The starting design was an antibody Fv modelled against a DUF4248 domain-containing protein from an unclassified Bacteroides.

Target: MEELTVNRPFVCKSYSKKELAQLYLPYNAESTAMKKFNSWLQESPQLWSRLQEAGVGPCTRYYTATQVQLIVSYLGEPG

Starting design: VH: EVQLQQSGAELVRPGALVKLSCKASGFTMTTNHIHWVKQRPEQGLELIGWIFIKFMAPIYDPKFQDKASITADTSSNTAYLQLSSLTSEDTAVYYCARGLGGGPGYWGQGTTLTVSS VL: DIKMTQSPSSMSASLGESVTITCKASRDSNRYFSWYQQKPWKSPKTLIYYTDRLFDGVPSRFSGSGSGQDYSLTISSLESDDTATYYCLQHLRGQYTFGSGTKLELK

Modelled complex:
């Protein structure tokens, strides 16, 4: 239950958008977290264009490990 | 133990170029962010930029985009900050830091750069 | 573009008191806020990251709180060793803005 956030470092693996958004925004309800996270990705200076080149769109539901690392490289690890 | 060992103090002339180093021990740089932070004498802290070495693409604060070049060498576990066209405004202490939660977490000891004619 | 207001710029306090330092960011920082201590001629030391998480080895008399745009660092049971300058940092979405610092002196 608490192992995911307390006792383990963030692991750069594949995640659903829902999972990753909740990791970045754990104090928000799921729908709010996903909306904010989408906004962060699309409004980041260079990140969005690189994500689109890597196959990510606004309706992407799942990220590959490489796409997750690209997100983390711009945003930092989720908090 | 995470440690960041920075290169020694530099005294350089205006217009010169300098390359500062930050050697990591206790962690592998390729899967971590390394940040560079500037502090002018008796002034606050400014982020220069960072690098996530796996993608070899540094990110810069806009103020430093034409001043700084951040690189790294994975074989020596060392990050570098190159500063060009030096002026008195570049006189400062420069810190490197390993990221934690997206911000600087583990700090090096700093390198003093003095730009003097 | 994120503006940061850190208050106060300086303060004096007595041993054993509690003090609170505040930072206000111009946008919602979603708890991506860190706090640093810097003594003269020394590198900064991380105290708190992600609003309220203590950095390894930091005493629990340091605590952080906040949400949205407003964040604070509280130092309880002040000791003479706490004389330092304290900085906040907002670092959301790859945008980093340090506060201007708070100089704390013990009487």
């Amino acid at each position: 239950m608490e192992e995911l956030t307390v006792n383990r470092p963030f692991v750069c693996k594949s995640y659903s958008k829902k999972e990753l958004a909740q990791l970045y925004l754990p104090y928000n309800a799921e729908s709010t977290a996903m909306k904010k996270f989408n906004s962060w990705l699309q409004e980041s200076p260079q990140l969005w264009s690189r994500l689109q080149e890597a196959g990510v769109g606004p309706c992407t539901r799942y990220y590959t490990a490489t796409q997750v690392q690209l997100i983390v490289s711009y945003l930092g690890e989720p908090g | 133990e995470v440690q960041l060992q920075q290169s020694g103090a530099e005294l350089v002339r205006p217009g010169a170029l300098v390359k500062l180093s930050c050697k990591a021990s206790g962690f592998t740089m390729t899967t971590n962010h390394i940040h560079w932070v500037k502090q002018r004498p008796e002034q606050g802290l400014e982020l220069i930029g960072w690098i996530f070495i796996k993608f070899m693409a540094p990110i810069y604060d806009p103020k430093f985009q034409d001043k700084a070049s951040i690189t790294a060498d994975t074989s020596s576990n060392t990050a570098y900050l190159q500063l060009s066209s030096l002026t008195s405004e570049d006189t400062a202490v420069y810190y490197c830091a390993r990221g934690l939660g997206g911000g600087p977490g583990y700090w090096g000891q700093g390198t003093t750069l003095t730009v003097s004619s | 573009d994120i503006k940061m207001t850190q208050s106060p710029s300086s303060m004096s306090a007595s041993l054993g008191e509690s003090v609170t330092i505040t930072c206000k960011a111009s946008r919602d920082s979603n708890r991506y806020f860190s706090w640093y201590q810097q003594k003269p001629w020394k590198s900064p030391k991380t105290l708190i990251y992600y609003t309220d998480r203590l950095f390894d080895g930091v005493p629990s008399r340091f605590s952080g709180s906040g949400s949205g745009q407003d964040y604070s660092l509280t130092i309880s049971s002040l000791e003479s060793d706490d004389t330092a300058t304290y900085y906040c940092l907002q670092h959301l979405r790859g945008q980093y803005t340090f506060g201007s610092g708070t100089k704390l002196e013990l009487k």

Residues are numbered sequentially along each chain; the antibody's are marked VH or VL, and all others are the target's. Every structure and outcome here was computed, and experiments might show something different.

VH sat against a target helix, with VH H33, W50, F52, K54, F55 and I59 spread along the target's Q69 to Y74. VL N30, L92 and R93 gathered around the target's W40, while salt bridges joined VL D28 to K36 and VL R93 to E43. VL Y32, Y50 and R53 met the target's last residue, G79.

## Candidate 1: VL D28Q

VL D28Q was predicted to be severely damaging. The aspartate had paired with K36, and with glutamine the antibody could not be placed reliably on the target. Glutamine can hydrogen bond but carries no charge, so the missing attraction to lysine was a likely cause.

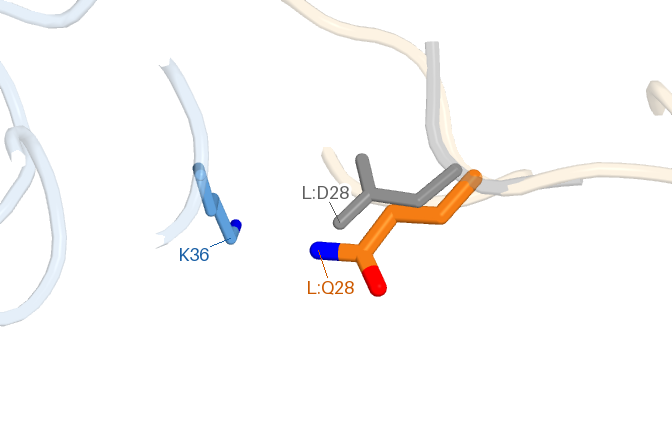
VL D28Q laid onto the parent's pose near K36, with the old side chain gray, the new one orange and the target blue. In every panel, a dashed line is a polar contact in that particular model; the discussion ignores those that don't recur across predictions.

## Candidate 2: VL Y32F

With VL Y32F, predicted affinity decreased sharply. The tyrosine had rested on G79 and hydrogen bonded to the backbone of Y24 and G79; phenylalanine gave no dependable pose. Since only the hydroxyl was removed, those polar contacts probably anchored the ring.

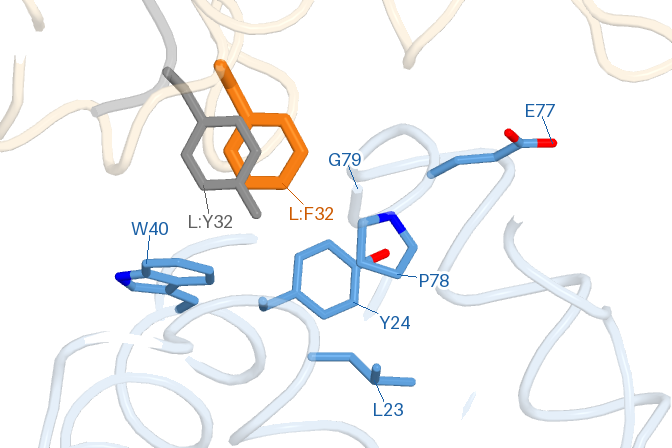
VL Y32F among target residues including Y24, W40 and G79.

## Candidate 3: VH H33R and F52Y

Together, VH H33R and F52Y improved predicted binding, and this candidate became the parent. The arginine kept histidine's hydrogen bond to the S73 backbone but left V72 to lie against G76. The tyrosine preserved phenylalanine's packing on S73 and added packing and a hydrogen bond with Q69.

Elsewhere, VH W50 gained contact with Y74 and VL Y32 with W40, while VL R53 lost its bond to G79. Longer polar side chains may have suited this helix, but neither mutation was tested alone.

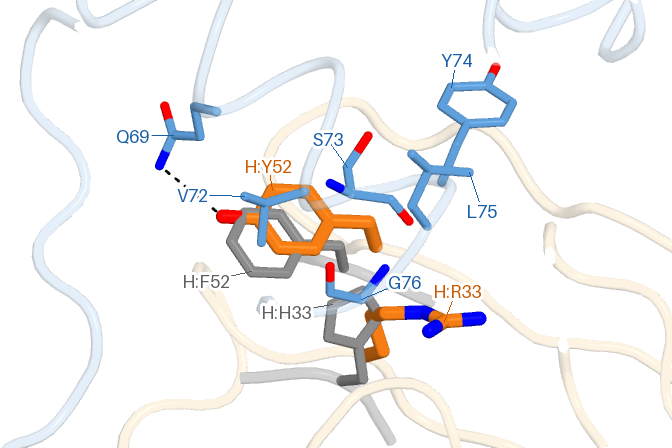
VH H33R and F52Y beside the target's Q69 and V72 through G76.

## Candidate 4: VH W50K

The VH W50K candidate was predicted to bind more weakly. Tryptophan had packed against Y74, which lysine hardly reached. A flexible, charged chain was apparently a poor substitute for a broad aromatic face, even though VH R33 gained a hydrogen bond to the V72 backbone.

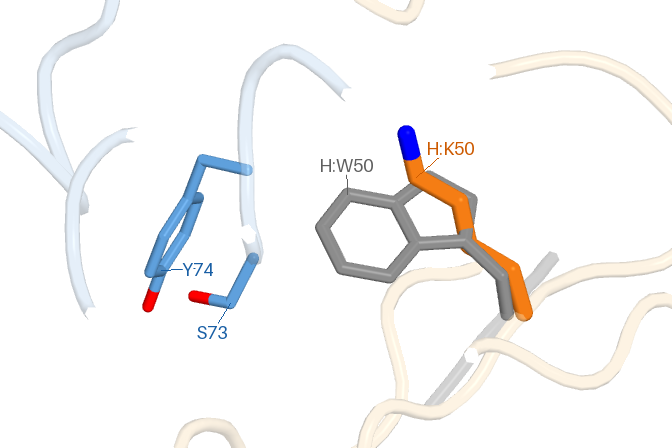
VH W50K next to the target's S73 and Y74.

## Candidate 5: VL D28S

VL D28S greatly reduced predicted binding. Serine could not supply the salt bridge to K36, and no convincing pose emerged. Both a longer and a shorter neutral side chain had now fared badly here, which pointed to the negative charge as the important feature.

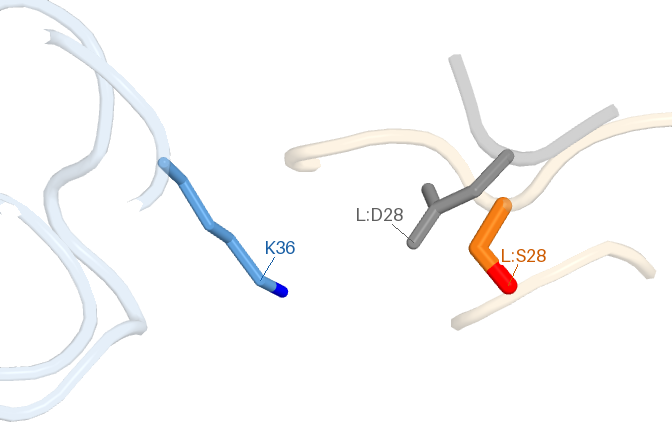
VL D28S with the target's K36.

## Candidate 6: VL R93P

VL R93P was predicted to be advantageous, and it joined VH H33R and F52Y in the parent. Proline kept the packing on W40 but gave up arginine's salt bridge to E43. VL R27 took over that pairing, VL L92 gained contact with L75, and VL R53 recovered its bond to the G79 backbone.

Proline restricts the backbone and may have held the loop in a favorable shape. Removing a charged residue can evidently cost little when another is placed to take its partner.

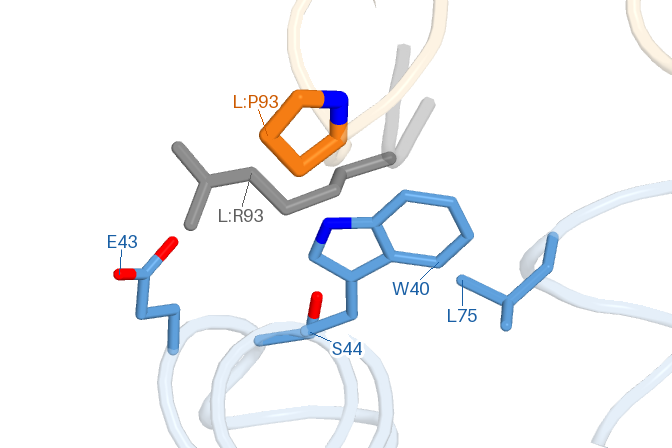
VL R93P with the target's W40, E43, S44 and L75.

## Candidate 7: VH F55Y

Predicted binding was essentially unchanged by VH F55Y, so the parent was kept. Phenylalanine had lain across Q69, L70 and S73. Tyrosine stayed on L70 and S73, reached R50 and hydrogen bonded to Q69. However, VH Y52 lost its hold on Q69, and VH W50 its bond to the S73 backbone, so the gains and losses probably cancelled.

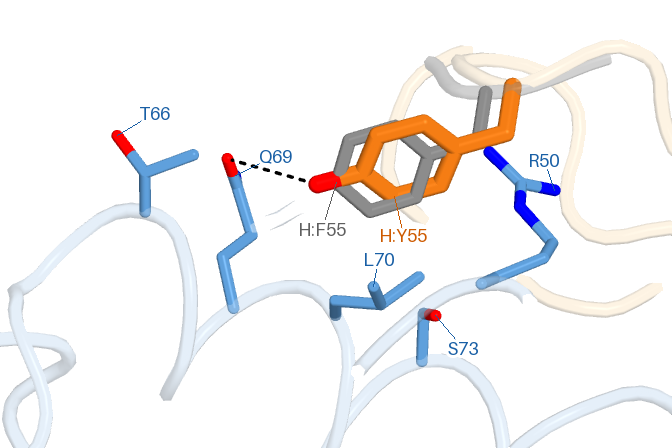
VH F55Y with the target's R50, T66, Q69, L70 and S73.

## Candidate 8: VL L92Y

VL L92Y caused a large decrease in predicted affinity. Leucine had nestled among Y24, W40 and L75, whereas tyrosine retained only W40, and VL N30 lost its own contact with W40. This hydrophobic patch seemed to fit a compact, branched side chain better than a long, flat ring.

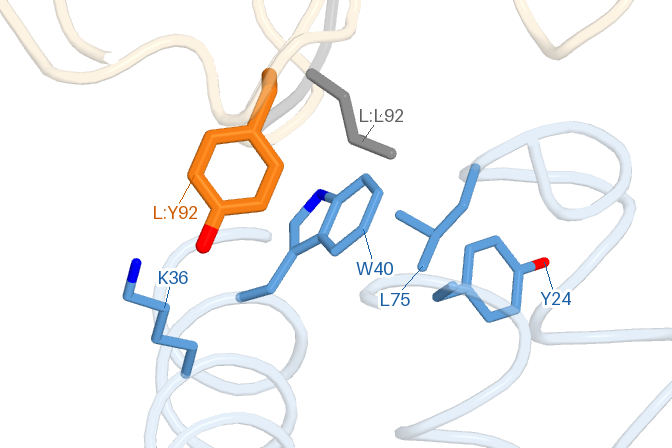
VL L92Y with the target's Y24, K36, W40 and L75.

## Candidate 9: VL Y32F

Tried on the current parent, VL Y32F was again predicted to be highly damaging. The tyrosine now packed against Y24 and W40 as well as G79, yet phenylalanine still yielded no trustworthy pose. The broader packing apparently could not replace the hydrogen bonds to the Y24 and G79 backbone.

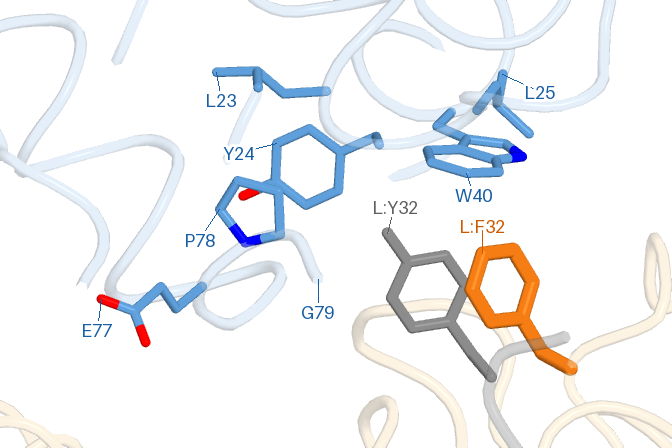
VL Y32F with the target's L23 through L25, W40 and E77 through G79.

## Candidate 10: VH G102R

Predicted binding was reduced by VH G102R. Glycine had only grazed L75 and G76, while arginine hydrogen bonded to the backbone of P78 and G79 and lay against G79. VH R33 gained a bond to the Y74 backbone, and VH W50 traded its S73 bond for packing.

These contacts did not explain the decline. One possibility is that the loop needed glycine's small size or backbone freedom.

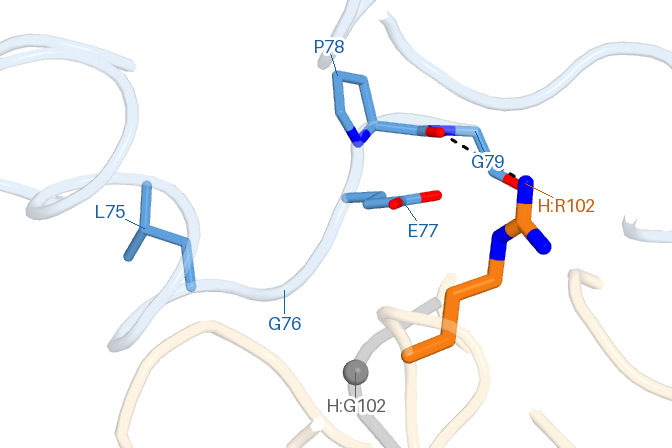
VH G102R beside the target's L75 through G79.

## Candidate 11: VL S29I and L92Y

A candidate carrying VL S29I and L92Y was predicted to bind far more weakly. Neither serine nor isoleucine at VL 29 made lasting contact with the target. The tyrosine again lost leucine's contacts with Y24 and L75, and VL N30 again left W40. The resemblance to candidate 8 suggested that VL L92Y was enough to cause the damage.

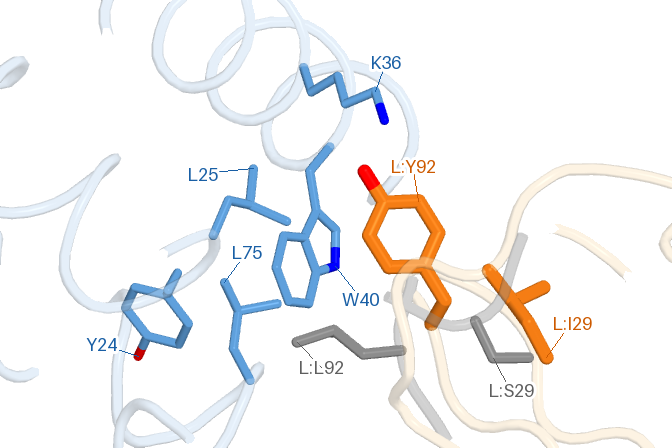
VL S29I and L92Y with the target's Y24, L25, K36, W40 and L75.

## Candidate 12: VH F55L and P58V

VH F55L and P58V were predicted to be tolerated, but offered no clear gain and were not carried forward. Leucine kept the packing on Q69 and L70 but not S73, and its backbone, like that of VH M56, bonded to R50. Valine, like proline, merely brushed Q46.

VH A57 gained contact with Y74, while VH R33 left G76, VH W50 lost its S73 bond and VH Y52 stopped packing on Q69. The contacts seemed to be redistributed without net benefit.

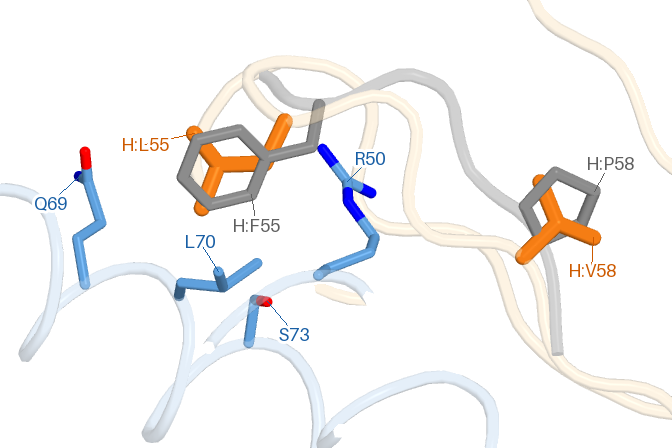
VH F55L and P58V with the target's R50, Q69, L70 and S73.

## Candidate 13: VH Y52R and VL Y32D

Combining VH Y52R with VL Y32D drastically reduced predicted binding. VH Y52 had engaged Q69 and S73, and VL Y32 had touched Y24, W40 and G79; with charged replacements, no reliable pose was found. The earlier sensitivity of VL Y32 made it a suspect, but the effects of the mutations could not be separated.

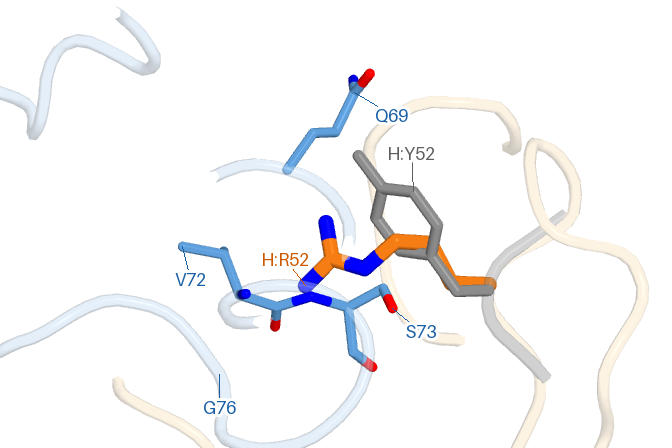
VH Y52R laid onto the parent's pose, with the target's Q69, V72, S73 and G76.

## Candidate 14: VH G102R and VL D52S

Predicted affinity decreased with VH G102R and VL D52S. In place of glycine's faint contact with L75 and G76, arginine only skimmed E77, and VL 52 had no stable target contact before or after. VL R53 lost its bond to G79, and packing on L75 passed from VL L92 to VL P93. Arginine had now accompanied a decline with quite different contacts, consistent with a cost of replacing glycine, although VL D52S may have contributed.

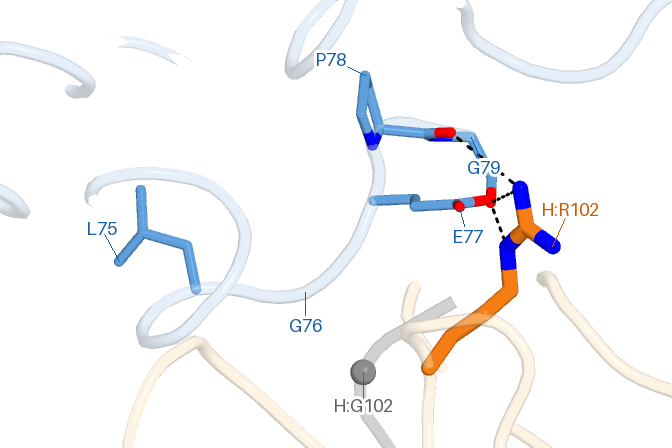
VH G102R near the target's L75, G76, E77, P78 and G79.

## Candidate 15: VH F55Y and VL L92Y

The pairing of VH F55Y and VL L92Y was predicted to be damaging. VH Y55 kept Q69 and S73 but left L70, while VH Y52 lost Q69, VH W50 lost its S73 bond and VH R33 bonded to the Y74 backbone. VL Y92 stayed on W40 and abandoned Y24 and L75, this time reaching L25 and bonding to the K36 backbone. Those additions might explain why the decline was milder than with VL L92Y alone.

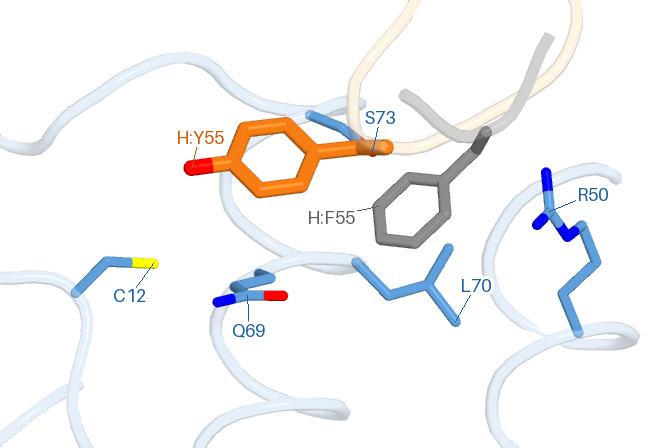
VH F55Y with the target's C12, R50, Q69, L70 and S73.

## Candidate 16: VL Y50N

With VL Y50N, the antibody was predicted to bind much more weakly. The tyrosine had pressed against G79, which the smaller asparagine scarcely touched. VL Y32 also lost its grip on G79 and its packing on Y24, and new contacts from VH R33 and VL P93 to L75 did not compensate. The ring probably helped hold the target's tail where VL Y32 could reach it.

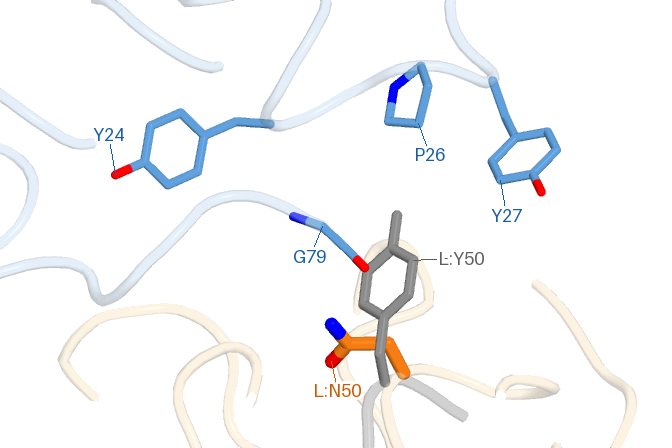
VL Y50N with the target's Y24, P26, Y27 and G79.

## The resulting design

The best design carried VH H33R, VH F52Y and VL R93P. It was predicted to bind far more tightly than the starting design, with moderate confidence in the modelled interface.

Final design: VH: EVQLQQSGAELVRPGALVKLSCKASGFTMTTNRIHWVKQRPEQGLELIGWIYIKFMAPIYDPKFQDKASITADTSSNTAYLQLSSLTSEDTAVYYCARGLGGGPGYWGQGTTLTVSS VL: DIKMTQSPSSMSASLGESVTITCKASRDSNRYFSWYQQKPWKSPKTLIYYTDRLFDGVPSRFSGSGSGQDYSLTISSLESDDTATYYCLQHLPGQYTFGSGTKLELK

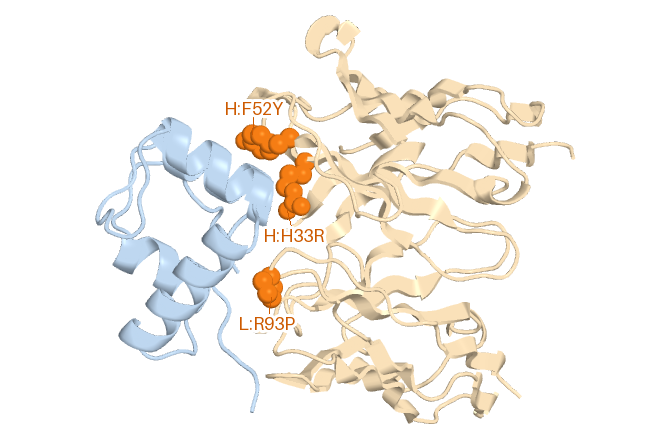
The whole final complex, with the target pale blue, the binder pale orange and the side chains of VH H33R, VH F52Y and VL R93P as orange spheres.

In VL, the predictions favored a negative charge at 28 facing the target's K36, tyrosines at 32 and 50 around its terminal G79, and leucine at 92 against its Y24, W40 and L75. Proline suited VL 93, with VL R27 pairing with E43. Along the helix bearing Q69, S73 and Y74, they favored VH R33 and VH Y52 together for hydrogen bonding and packing, with a broad aromatic ring at VH 50. VH 55 was more permissive, accepting tyrosine, or leucine alongside VH P58V.

The predictions argued against neutralizing VL D28, removing the hydroxyl of VL Y32, shrinking VL Y50, or placing tyrosine at VL 92, lysine at VH 50 or arginine at VH 102.